The target is a periplasmic protein from Helicobacter pylori.

Target sequence: MKIKAIMLGLVVSGGLLLANGEQDAYNFKAMEKEIKEITKMIITTGEAVKMNEKQFDQLNADIYTLVSNVAVIAKRLKKLEQELAQLKQAKK

Starting minibinder: ESPEEEGRQAVEDAKKSATPEELRLLLKREDEVSRARARGAPHGEIIKAQSLYHDVAFSVVFNVILRQDN

Nothing here was measured in a lab: every structure and every outcome is a computed prediction.

## Step 1: Two lysines

What does E4K+Q50K do, given that the binder's E4 in helix 1 rests against the target's A61 and its Q50 in helix 3 only grazes the target's N60?

The pair underperforms the starting design in silico. No reliable binding pose emerges, so the added positive charge is only a suspect, and neither swap can be blamed alone.

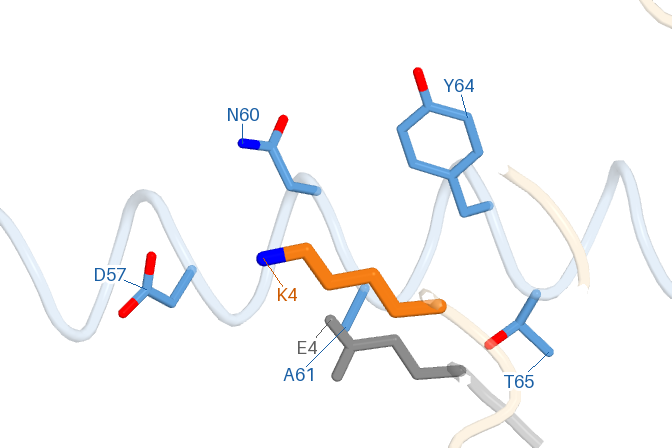
E4K is shown near the target's D57, A61 and T65, with the old side chain gray, the new one orange and target residues blue. Only one of the repeated predictions is pictured each time, with dashes for its possible hydrogen bonds; the text counts only contacts that most of the models share.

## Step 2: Tryptophan at 7

How does G7W fare, where the binder's glycine in helix 1 lies just within reach of the target's Y64, V67 and S68?

Predicted binding is weaker, and the binder's placement becomes uncertain. The large indole ring probably cannot fit where helix 1 passes so close to the target.

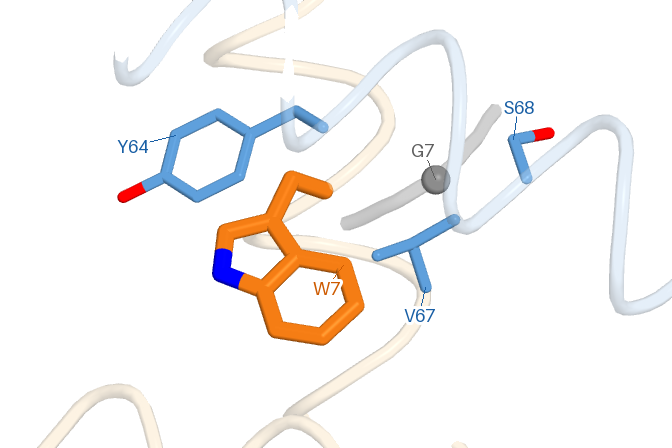
G7W is shown with the target's Y64, V67 and S68.

## Step 3: Valine at 7

What about G7V, at the same glycine facing the target's Y64, V67 and S68?

The prediction is about level, and the starting design remains the running best. The binder shifts: V7 meets the target's A61, while P3 leaves the target's T65 for D57 and Q58. The binder's E4 loses A61 and nears the like-charged D57, and its R8 loses Y64. Valine seems to be accommodated by trading contacts.

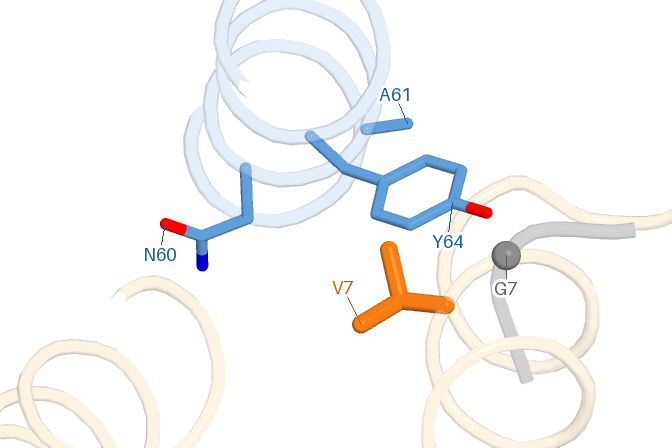
G7V is shown with the target's N60, A61 and Y64, the old binder laid onto the new pose.

## Step 4: Aspartate at 4

What happens when E4D shortens the binder's acidic side chain that lies against the target's A61?

The swap is predicted to be harmless, but is not kept. D4 still touches A61 and adds a backbone hydrogen bond with the target's T65, while the binder's V61 reaches the target's V67. With the charge preserved, length seems to matter little.

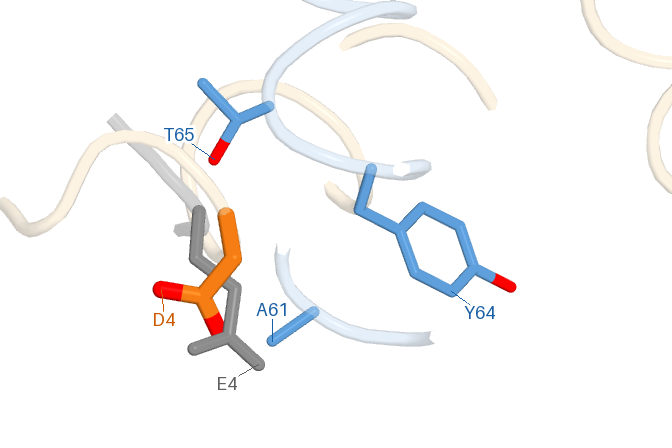
E4D is shown with the target's A61, Y64 and T65.

## Step 5: Isoleucine at 66

Does L66I matter, given that this binder leucine in helix 3 touches the target's A74 and L77 and makes a backbone hydrogen bond with K78?

Predicted binding is essentially unchanged, so leucine stays. Isoleucine makes the same contacts, which suggests that this hydrophobic patch accepts either branching pattern.

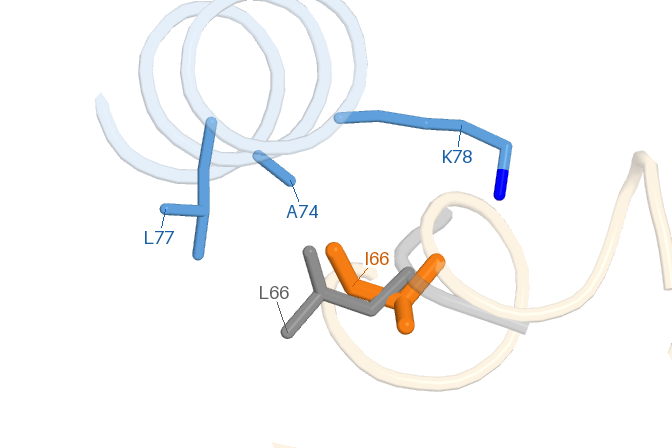
L66I is shown with the target's A74, L77 and K78.

## Step 6: Positions 58 and 66

What follows from F58W+L66G, when the binder's F58 in helix 3 lies across the target's I63, L66, V67 and V70, and the binder's L66 covers A74 and L77?

This variant comes out behind in the prediction, with no dependable pose. Tryptophan may crowd the interface, while glycine removes a hydrophobic side chain and may loosen the helix. Either or both could be responsible.

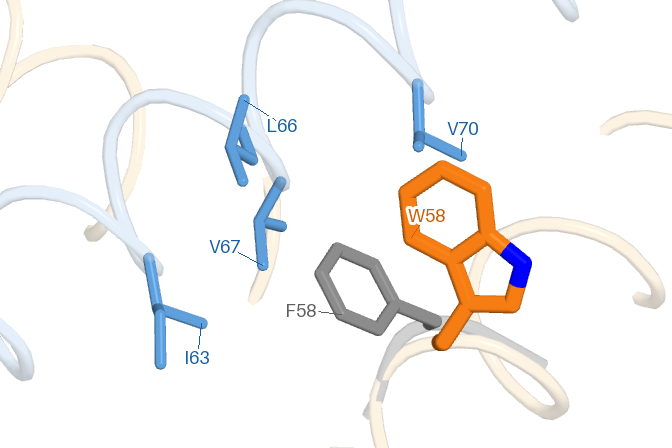
F58W is shown with the target's I63, L66, V67 and V70, the variant laid onto the earlier pose.

## Step 7: Positions 3 and 4

How does P3V+E4R turn out, replacing the binder's proline on the target's T65 and its glutamate on A61?

The variant is predicted to bind more weakly, and its pose is unresolved. As in step 1, a positive residue replaces the acid at position 4, but the accompanying swap again prevents a firm attribution.

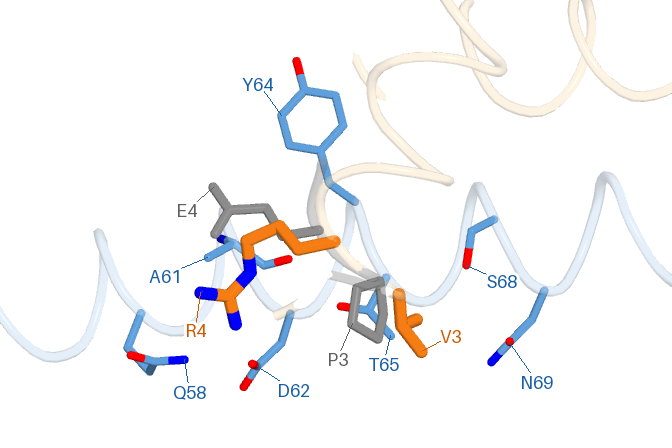
E4R and P3V are shown near the target's A61, D62 and T65, the variant laid onto the earlier pose.

## Step 8: Valine at 4

What does E4V do on its own to the binder position facing the target's A61?

It is predicted to be harmful, leaving no trustworthy pose. Of the residues tried here, only aspartate stands in for glutamate. An acid may be favored because negative charge stabilizes the start of a helix; the contact with A61 does not explain the preference.

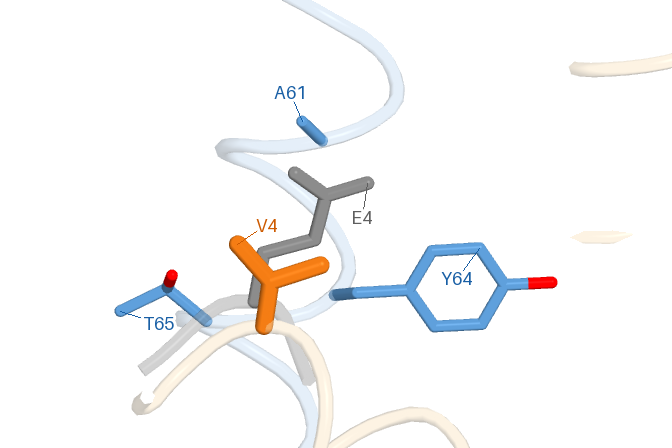
E4V is shown with the target's A61, Y64 and T65.

## Step 9: Positions 53 and 66

What comes of Y53F+L66M, where the binder's Y53 in helix 3 leans on and hydrogen-bonds to the target's Y64, and the binder's L66 meets A74, L77 and the K78 region?

The pair outperforms the starting design in silico and becomes the running best. F53 gives up the hydrogen bond but stays against Y64. M66 retains the leucine's contacts, backbone hydrogen bond included, and now also nestles against K78, while the binder's F62 reaches the target's L77. Flexible methionine may fill this patch better, though neither swap is tested alone.

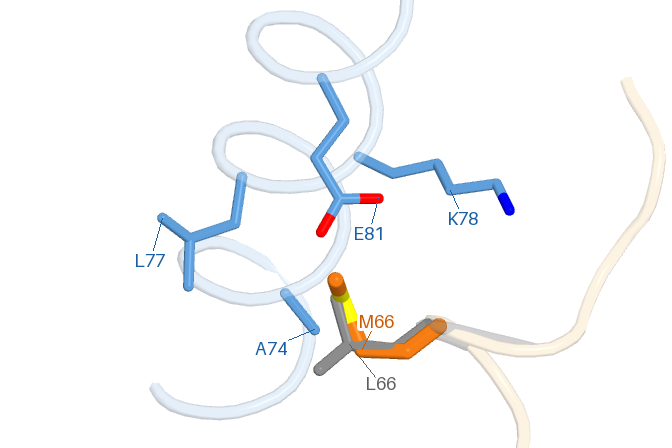
L66M is shown with the target's A74, L77, K78 and E81.

## Step 10: Methionine at 62

What is the effect of F62M, at a binder ring in helix 3 that spans the target's V70, A74 and L77?

Predicted binding is weaker than for the running best, so phenylalanine stays. M62 touches only A74. The broad ring probably covers the surface around that small alanine in a way a slender chain cannot.

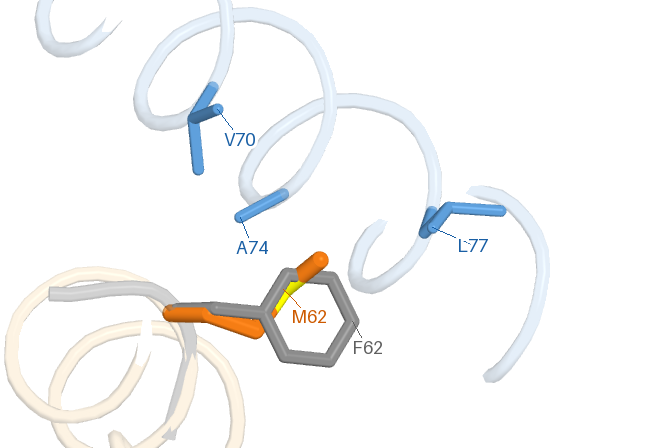
F62M is shown with the target's V70, A74 and L77.

## Step 11: Valine at 58

What if F58V shrinks the binder's ring that lies across the target's I63, L66, V67 and V70?

The design comes out far ahead in the prediction and takes over as the running best. V58 itself touches only V70, but the binder gains elsewhere: E6 hydrogen-bonds to the target's S68, V11 meets the target's Y64, and R37 in helix 2 forms a salt bridge with the target's E53.

The binder's H43 loses the target's E53, its I47 loses F56, and its H54 no longer hydrogen-bonds to N60. The ring may have been propping the helices apart, with valine letting them settle. That would also fit the variant carrying tryptophan here in step 6.

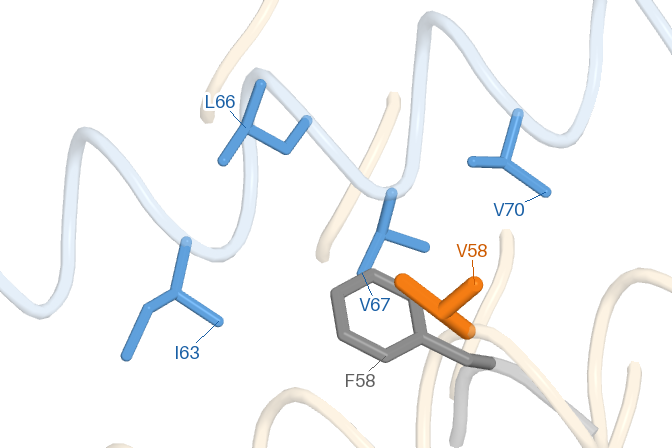
F58V is shown with the target's I63, L66, V67 and V70.

## Step 12: Lysine at 8

Does R8K change anything, where the binder's arginine in helix 1 lies along the target's Y64?

The two designs are about even in silico, and R8 is retained. Lysine also lies on Y64, so arginine's guanidinium group appears dispensable.

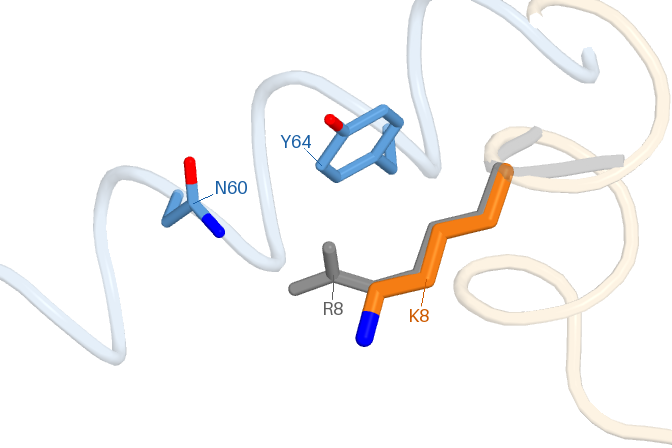
R8K is shown with the target's N60 and Y64.

## Step 13: Glutamine at 43

How does H43Q play out, with the binder's histidine in helix 3 now resting only on the target's F56?

It is predicted to be harmless, and the running best stands. Glutamine keeps the F56 contact, suggesting that a similarly sized side chain serves without a ring.

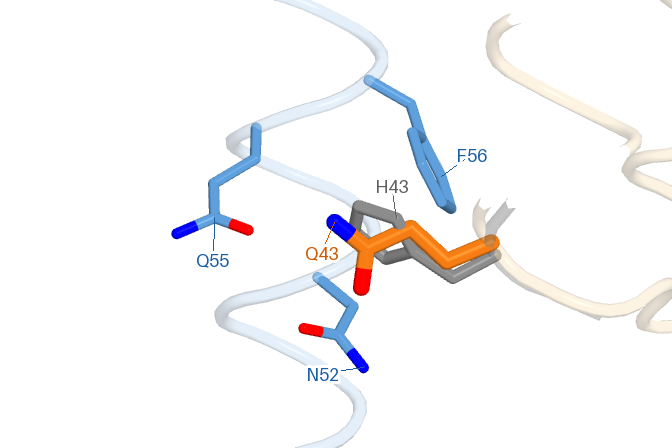
H43Q is shown with the target's N52, Q55 and F56.

## Step 14: Arginine at 6

What does reversing a charge with E6R do, when the binder's E6 in helix 1 hydrogen-bonds to the target's S68?

Predicted binding holds about steady, and the swap is set aside. R6 merely brushes S68, so that hydrogen bond is unlikely to be the main source of the gain in step 11.

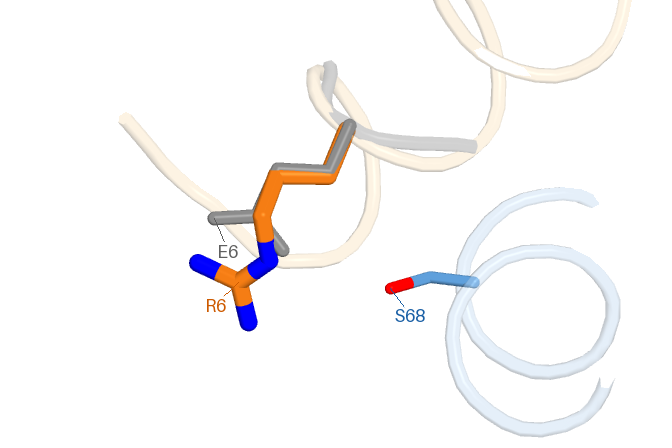
E6R is shown with the target's S68.

## Step 15: Tyrosine at 6

And what of E6Y, at the same binder glutamate bonded to the target's S68?

The variant ties with the running best in the prediction, so E6 remains. Y6 lies against S68 and hydrogen-bonds to the target's K75, while the binder's M66 loses its packing against K78. These changes may offset each other, or position 6 may simply matter little.

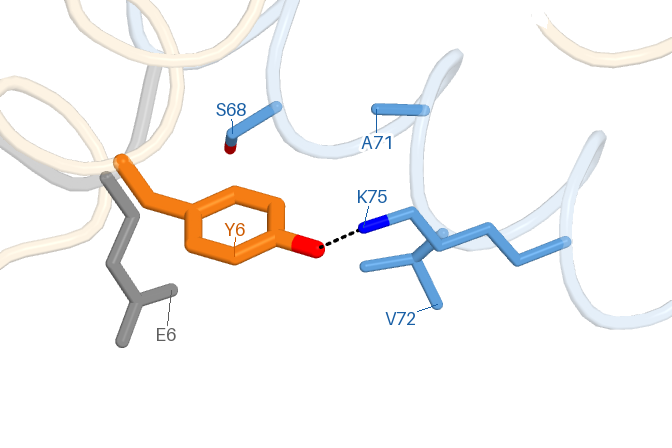
E6Y is shown with the target's S68, A71, V72 and K75.

## Step 16: Alanine at 54

What results from H54A, which trims a binder histidine in helix 3 that now sits against the target's I63 and L66?

The design is predicted to bind more tightly and becomes the running best. A54 keeps the I63 contact, the binder's V58 picks up the target's L66, and the binder's N70 hydrogen-bonds to the target's Q82. Having lost its hydrogen bond in step 11, histidine was probably a bulky polar group on a hydrophobic surface. Alanine suits both that surface and the helix.

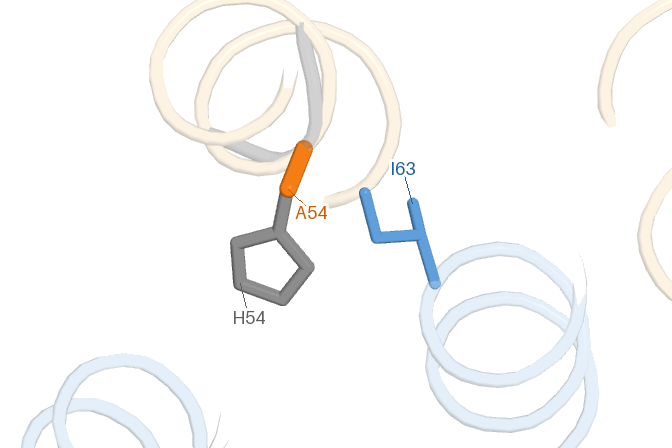
H54A is shown with the target's I63, the old binder laid onto the new pose.

## Step 17: Methionine at 8

What happens when R8M removes the charge from the binder's side chain on the target's Y64?

The swap is neutral in silico and is not carried forward. M8 still lies on Y64, though the binder's N70 loses its hydrogen bond to Q82. Arginine, lysine and methionine perform alike, so a long chain seems sufficient, charged or not.

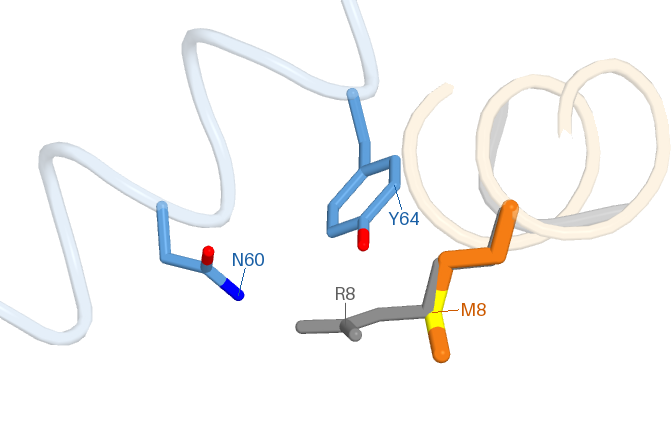
R8M is shown with the target's N60 and Y64.

## What this target wants

The best design overall is the one from step 16. It carries Y53F+H54A+F58V+L66M and comes out far ahead of the start in the prediction, with a confidently modelled interface.

Final sequence: ESPEEEGRQAVEDAKKSATPEELRLLLKREDEVSRARARGAPHGEIIKAQSLFADVAVSVVFNVIMRQDN

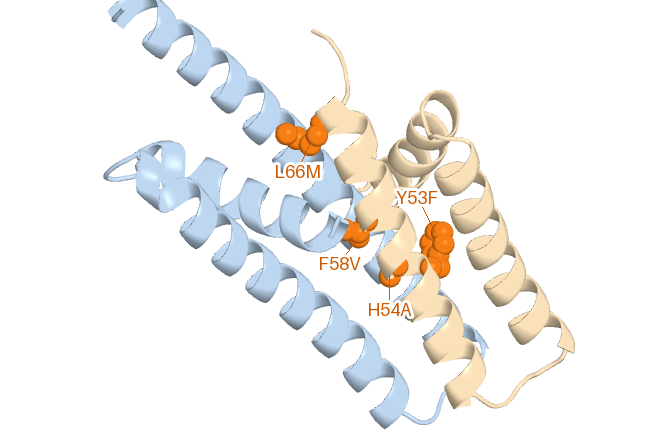
The final complex is shown with the target pale blue, the binder pale orange and the side chains that differ from the start as orange spheres.

The predictions favor a binder helix laid along the target's hydrophobic stripe from F56 to L77, with side chains sized to fit. Opposite the target's I63, L66 and V70, small nonpolar residues do best: alanine at binder position 54 and especially valine at 58. Farther along, larger ones suit the target's A74, L77 and K78: phenylalanine at 62, and methionine at 66, which arrived together with phenylalanine at 53 against the target's Y64.

The binder's V61 and I65 cover the target's A71, its I46, I47 and Q50 cover the F56 and L59 region, and its R37 forms salt bridges with E53 and D57. None of these is varied alone, so their importance rests on the modelled structure.

In helix 1, the predictions favor an acid at binder position 4 and a small residue at 7, while positions 6 and 8, like 43 in helix 3, tolerate the swaps tried. They argue against losing the acid at 4, placing tryptophan at 7, keeping bulky rings at 54 and 58, or trading the ring at 62 for methionine.